Reading a minibinder interface, substitution by substitution

The target is a PCYCGC domain-containing protein from the Burkholderia cepacia complex, or possibly one domain of it: MQFPDIAVRHAYWVATQIPATLNKLYCWCGCENRGEHRSNLQCFEDKMAVSCPVCQGTAEIAYQMTQAGVRDAAKIQAAVDAKWAPKG

The starting design is a 92-residue minibinder: SSSSSSFFNAESLSAEEQELVVETIIKVTAIMVEELDIPPEEFAEEIAELLKQNPAIKKLFKKKGKKALKKSKKNPKLAKAFALILELIEAD

Modelled complex:
């Protein structure tokens, strides 16, 4: 009927590439509270990220920055915050 | 350097990080096959190529992946994915 969303497949594939990086990143996704222990990697350990654009977008930022040679989790987190943190 | 996309391949990963990688691959495999209906053959080839690039990760996956295969007996598609990954990395 429909192919799986290419963006979703790519995001889960990213999790297999850089899980340690994703495990250091806080995710601003609205489907989880900002409660304790919710890393971006945890979104990909079950089906949560399948329907979560913020989870997917956070992983994509990490992937792109890693490809560009930026591996510092704090710098990656700053970019994630700039894109996904609530305004104001 | 901007070419450090081989981050997964680096032998500099700690034992804890290596286990995280393998556990993540196992969990993602289940999602890709069960939730996204990705053909096991297609996904297994991608993962096997990834594993071949890091001998320490490959060795650890051979151990944990066999356990995952046993645990997936009730899910034929998932069992096929793990079996194919294991078969492909053994041929290496």
């Amino acid at each position: 009927m429909q192919f799986p969303d290419i963006a979703v497949r790519h995001a889960y594939w990213v999790a297999t590439q850089i899980p340690a990086t994703l495990n250091k990143l806080y995710c601003w996704c609205g489907c989880e509270n900002r409660g304790e222990h919710r890393s971006n990697l945890q979104c990909f350990e079950d089906k949560m990220a399948v329907s979560c654009p913020v989870c997917q977008g956070t992983a994509e930022i990490a992937y792109q920055m890693t490809q560009a040679g930026v591996r510092d989790a704090a710098k990656i987190q700053a970019a994630v915050d700039a894109k996904w943190a609530p305004k104001g | 350097s901007s070419s450090s996309s081989s981050f997964f391949n680096a032998e500099s990963l700690s034992a804890e990080e290596q286990e995280l990688v393998v556990e993540t691959i196992i969990k993602v495999t289940a999602i890709m096959v069960e939730e996204l209906d990705i053909p096991p053959e297609e996904f297994a080839e991608e993962i096997a190529e990834l594993l071949k690039q890091n001998p320490a990760i490959k060795k650890l996956f051979k151990k944990k992946g066999k356990k995952a295969l046993k645990k997936s007996k009730k899910n034929p598609k998932l069992a096929k994915a793990f079996a194919l990954i294991l078969e492909l990395i053994e041929a290496d």

The site is mostly helical. The binder's first helix lies across target Tyr12, Thr16 and Pro19 and reaches Glu45 and Lys47, flanked by its N-terminal loop and second helix. All structures and binding effects here, however plausible, are computed rather than measured. Each trial makes substitutions in the template, the best binder so far.

Would you expect E17F and L20V to loosen the binder's hold? Yes, the predicted hold is far looser. Binder Leu20 rests against target Pro19, Ala20, Asn23 and Leu41, while the shorter valine only grazes Leu41 and Glu45. The new Phe17 reaches target Ala20 and Asn23, but the pose shifts, and this apparently fails to make up for the lost packing.

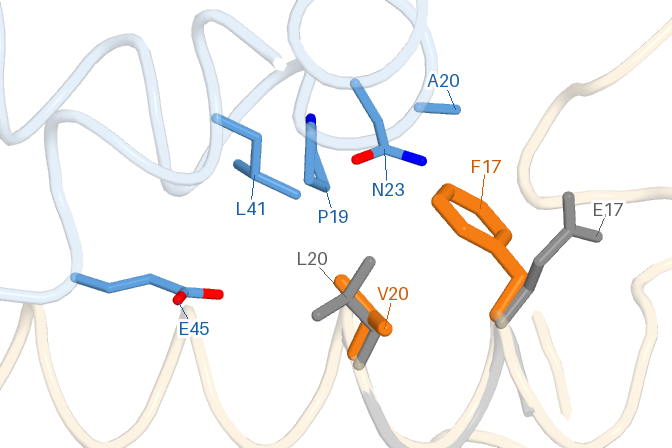
L20V and E17F near target Pro19, Ala20, Asn23 and Leu41, with the old binder overlaid on the new pose, old side chains gray, new ones orange and target residues blue. The close-ups each come from a single predicted structure, whose polar contacts are dashed; the text counts only contacts that most of the models share.

What do S1P, F7H and K27R do to target engagement? They probably weaken it. Binder position 7 gives up packing on target Gln17 and Ile18 for a backbone hydrogen bond to Arg71. Arginine at 27, though still positive, loses lysine's salt bridge to target Glu45. Either could matter, while position 1 makes no lasting contact.

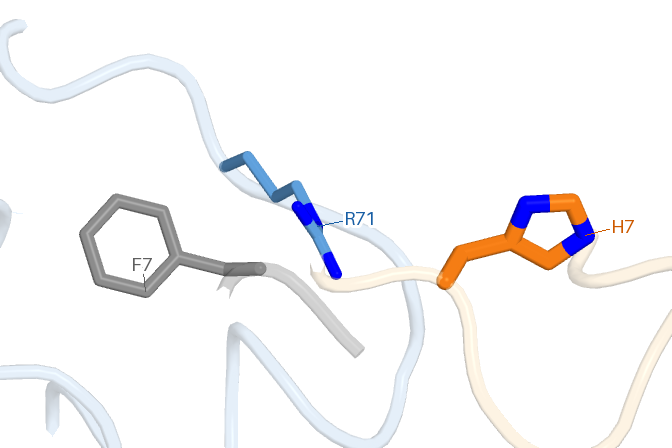
F7H beside target Arg71, with the old binder overlaid.

Are S3H and E42Y favourable for binding? No, they are predicted to be unfavourable. Binder Glu42 trades its salt bridge with target Arg9 for tyrosine packing on target Phe3, and binder Met32 also loses Arg9. Position 3 has no stable contact either way, so suspicion falls on the tyrosine.

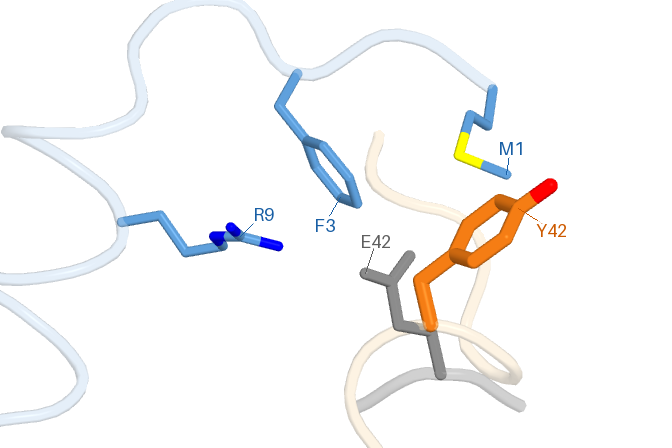
E42Y with target Met1, Phe3 and Arg9.

Should the variant with F7Q and V21I bind worse than the template? No, it is predicted to bind better, and becomes the template. Binder Gln7 keeps contact with target Ile18 and hydrogen-bonds to Thr21 and the backbone of Ala20 and Thr21, which a phenylalanine side chain cannot do. Binder Ile21 extends valine's packing on target Pro19 to Ala20. The pose shifts too, so neither substitution earns sole credit.

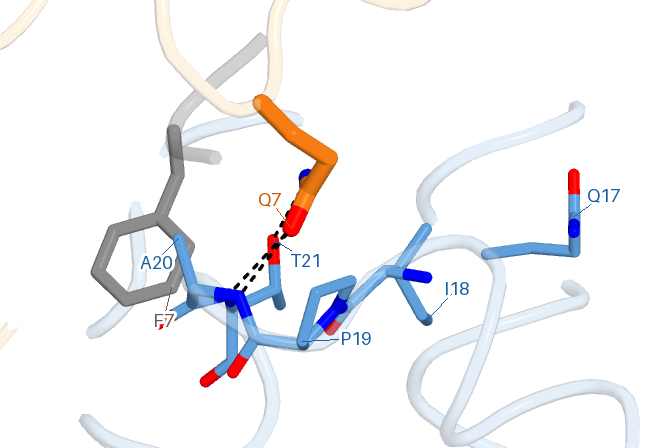
F7Q along target residues Gln17 to Thr21, with the old binder overlaid.

Do Q7T and E46Y raise, lower or preserve binding? They lower predicted binding sharply. Threonine at binder position 7, perhaps too short for glutamine's hydrogen bonds, ends up against target Gln67 in a shifted pose. Tyrosine at 46 still touches target Trp13 but loses glutamate's hydrogen bond to it.

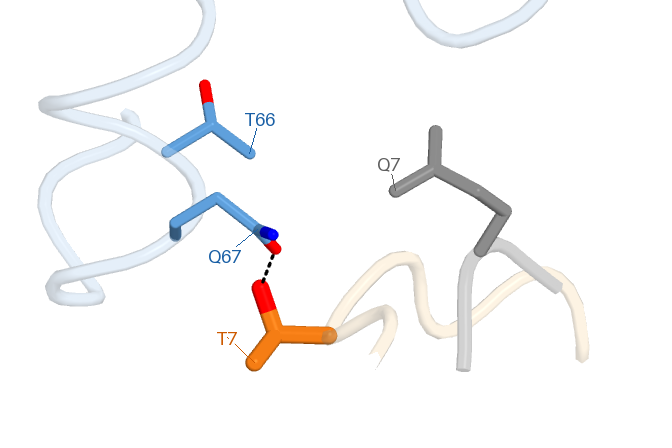
Q7T near target Thr66 and Gln67, with the old binder overlaid.

Would F8L, T24G and V28I loosen the hold? No, the modelled hold tightens, and this becomes the template. Binder Ile28 keeps target Thr16 and Phe44 and exchanges Tyr12 for Ala15. Leu8 only brushes target Pro19 and Ala20, where phenylalanine sat closely, and Gly24 gives up threonine's contact with target Leu41. Less bulk may let the helix settle, but the contacts alone do not explain the gain.

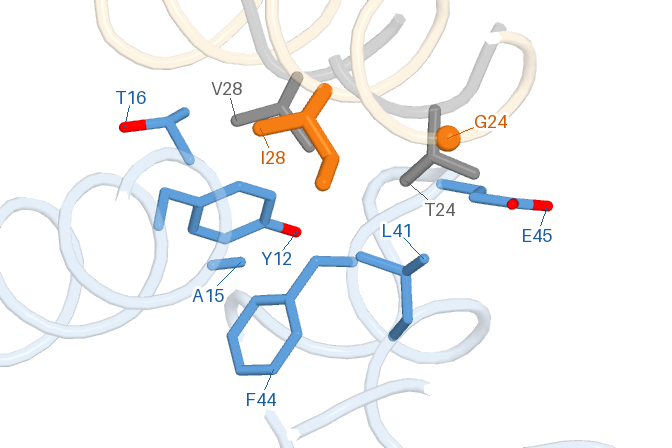
V28I and T24G among target Tyr12, Ala15, Thr16, Leu41 and Phe44.

How do I28Q and E42Y affect engagement? It is probably far weaker. The binder adopts a different pose, with Gln28 hydrogen-bonded to the backbone of target Gln64 and Tyr42 against target Ala78 and Ala79. A polar amide plausibly suits the largely nonpolar patch at target Ala15, Thr16 and Phe44 poorly, though the tyrosine may share the blame.

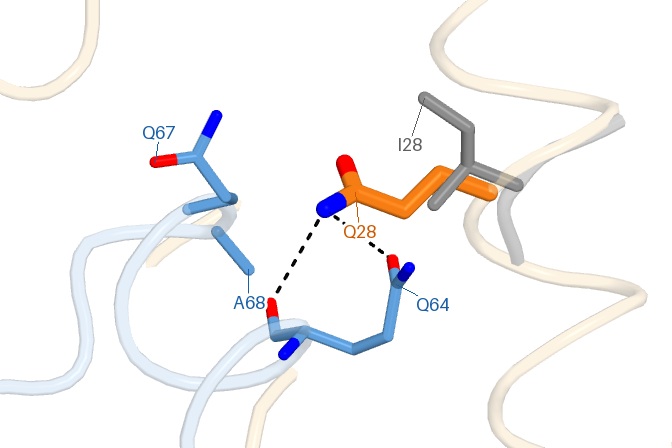
I28Q near target Gln64, Gln67 and Ala68, with the old binder overlaid.

Is the combination of L13F, I28V and E42Q favourable? It is predicted to be neutral, so the template stays. Binder Val28 covers isoleucine's patch plus target Tyr12, and Phe13 settles on target Ala20. Gln42 loses the salt bridge to target Arg9, suggesting that this pairing is dispensable, or that the added packing offsets its loss.

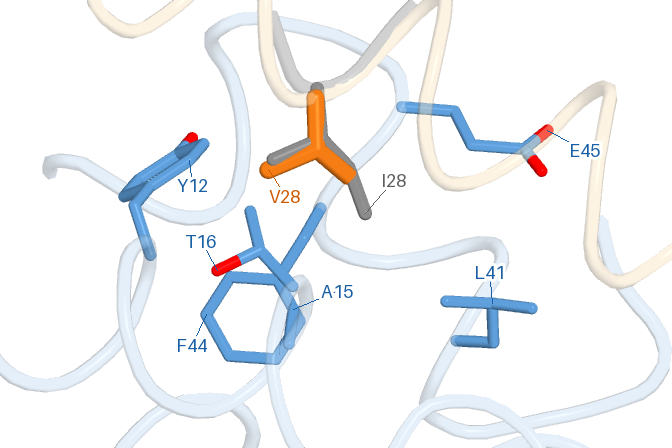
I28V with target Tyr12, Ala15, Thr16 and Phe44.

Should the variant with I21F, G24H and K27H bind worse than the template? Yes, far worse in the prediction. No reliable pose emerges, so there are no new contacts to read. Rings at binder positions 21 and 24 may crowd the interface, and a mostly uncharged histidine at 27 would be a poor partner for target Glu45.

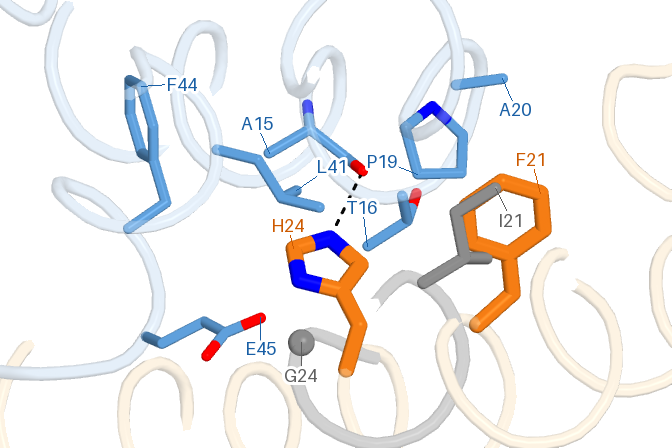
I21F and G24H with target Ala15, Pro19, Ala20, Leu41 and Glu45.

Do E42K and E46M raise, lower or preserve binding? They lower it in the model. Binder Lys42 loses the salt bridge and brings a like charge toward target Arg9. Met46 lies against target Trp13 without glutamate's hydrogen bond. Both are plausible costs.

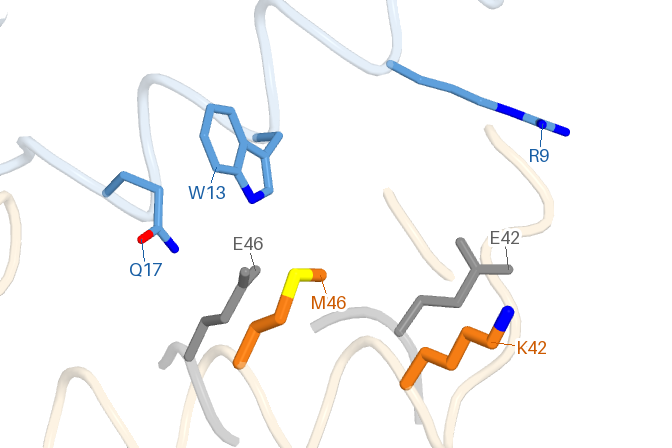
E46M and E42K with target Arg9, Trp13 and Gln17.

Would you expect I28V and E35D to loosen the hold? No, the predicted hold is about the same. Valine again fits isoleucine's patch, and the shorter acid at binder position 35 still lies against target Lys47. This hints that V28I was not the main source of the earlier gain.

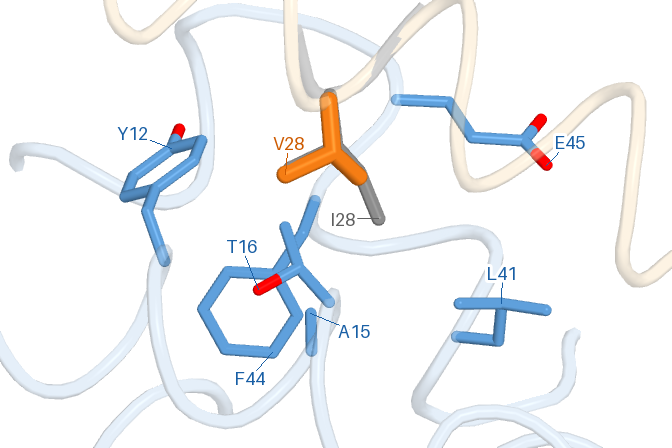
I28V against target Tyr12, Ala15, Thr16 and Phe44.

What do Q7M and I31D mean for engagement? It probably becomes much weaker. Binder Met7 touches target Ile18 but loses glutamine's hydrogen bonds. Asp31 keeps target Tyr12 and Lys47 but loses Asp46, and its charge may be unwelcome near that acid and Glu45. The salt bridge from binder Lys27 disappears too.

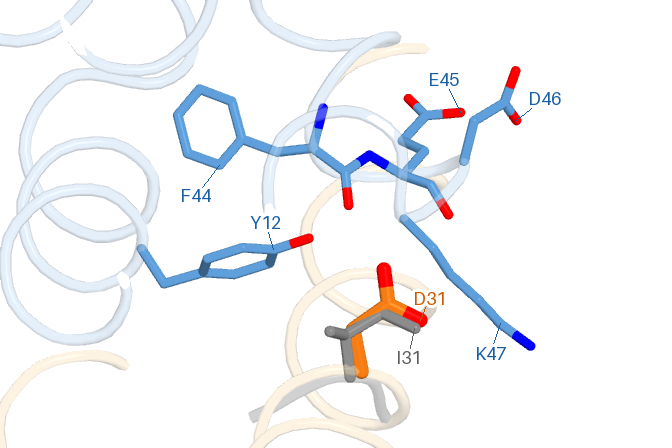
I31D with target Tyr12, Glu45, Asp46 and Lys47.

Are L8F, E42M and L50F favourable? No, the prediction is unfavourable. Binder Phe8 presses on target Ala20, and Phe50 adds target Gln17 to leucine's contact with Pro19. However, Met42 loses the Arg9 salt bridge, and binder Gln7 loses its hydrogen bond to the side chain of target Thr21. The added bulk may disturb the loop.

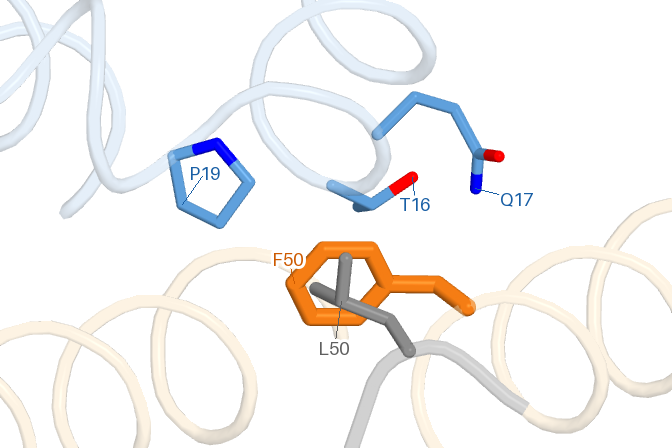
L50F with target Thr16, Gln17 and Pro19.

Should the variant with E17D and E35L bind worse than the template? No, it is expected to bind about as well. Binder Asp17 turns a glancing contact with target Asn23 into a hydrogen bond. Leu35 rests on target Lys47 as glutamate does, so charge seems unimportant there.

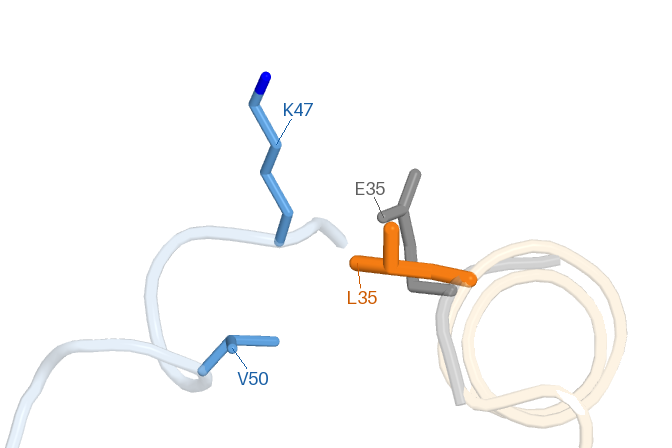
E35L beside target Lys47 and Val50.

Do L13F, I31L and E46L raise, lower or preserve binding? They lower computed binding greatly. Binder Phe13 repeats its previously tolerated contact with target Ala20, and Leu31 keeps isoleucine's partners while adding target Glu45. Leu46 loses the hydrogen bond to target Trp13 and scarcely reaches it. That is the clearest loss, though leucine's different shape at 31 could also matter.

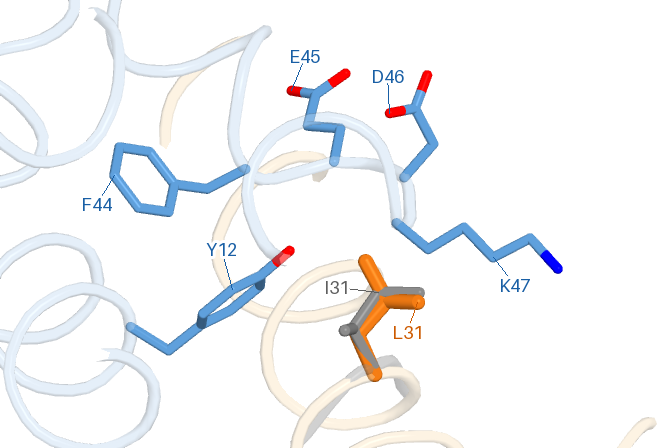
I31L with target Tyr12, Glu45, Asp46 and Lys47.

Would S6W and M32I loosen the hold? No, the modelled hold is essentially unchanged. Binder Trp6 replaces serine's hydrogen bond to target Arg71 with packing on Thr66 and Arg71. Ile32 keeps target Tyr12 but lets go of Thr16. The gains and losses may be small, or may cancel.

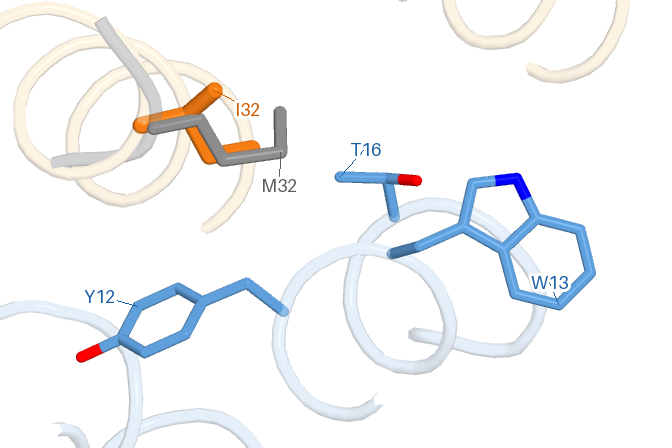
M32I with target Tyr12, Trp13 and Thr16.

How does engagement respond to E17D, I28V and L50M? It probably stays the same. Binder Asp17 again hydrogen-bonds to target Asn23, Val28 fills isoleucine's place, and flexible Met50 adds target Gln17 to Pro19. Extra contacts need not improve a design.

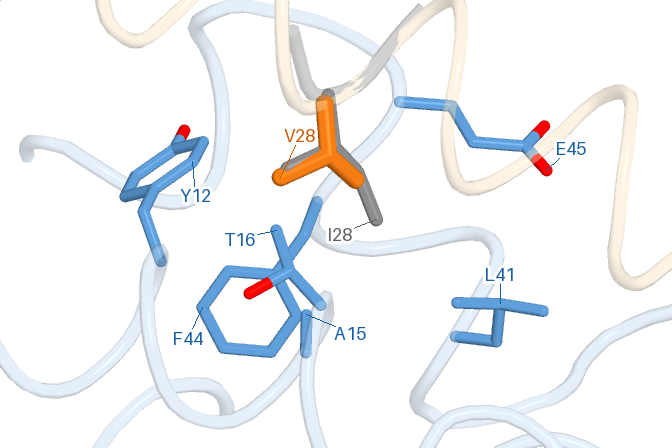
I28V beside target Tyr12, Ala15, Thr16 and Phe44.

Are I38V and E46Q favourable? They are predicted to be neutral. Binder Val38 touches target Arg9 just as isoleucine does, and Gln46 preserves the hydrogen bond to target Trp13. Tyrosine, methionine and leucine at 46 all lose that bond in poorer designs, so the bond seems to matter more than the charge.

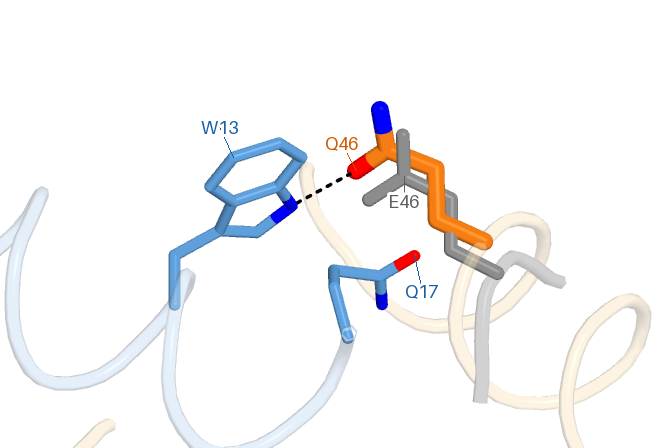
E46Q with target Trp13 and Gln17.

The best design carries F7Q, F8L, V21I, T24G and V28I. It has a confidently modelled interface and is predicted to bind far better than the start: SSSSSSQLNAESLSAEEQELIVEGIIKITAIMVEELDIPPEEFAEEIAELLKQNPAIKKLFKKKGKKALKKSKKNPKLAKAFALILELIEAD

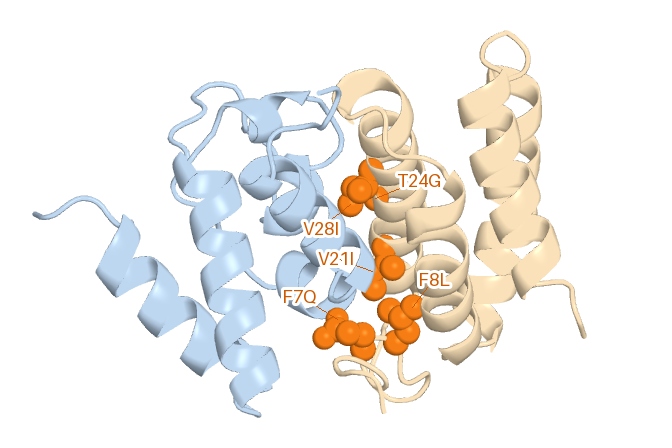
The final complex, with the target pale blue, the binder pale orange and side chains that differ from the start as orange spheres.

What does this target want? Since substitutions come in groups, these preferences are inferences. The predictions favour a nonpolar helix face: binder Ile21 on target Pro19 and Ala20, isoleucine or valine at 28 on Ala15, Thr16 and Phe44, and Ile31 with methionine or isoleucine at 32 on Tyr12. The best design also keeps leucine at 8 and 20 and glycine at 24.

Around that face, they favour binder Gln7 hydrogen-bonding to target Ala20 and Thr21, Lys27 pairing with target Glu45, and glutamate or glutamine at 46 bonding to target Trp13. Binder position 42 can pair with target Arg9 as glutamate but tolerates glutamine, and position 35 accepts an acid or leucine. The predictions argue against polar side chains at 28 and 31, rings at 21 and 24, tyrosine, lysine or methionine at 42, and replacements at 7 or 46 that give up those hydrogen bonds.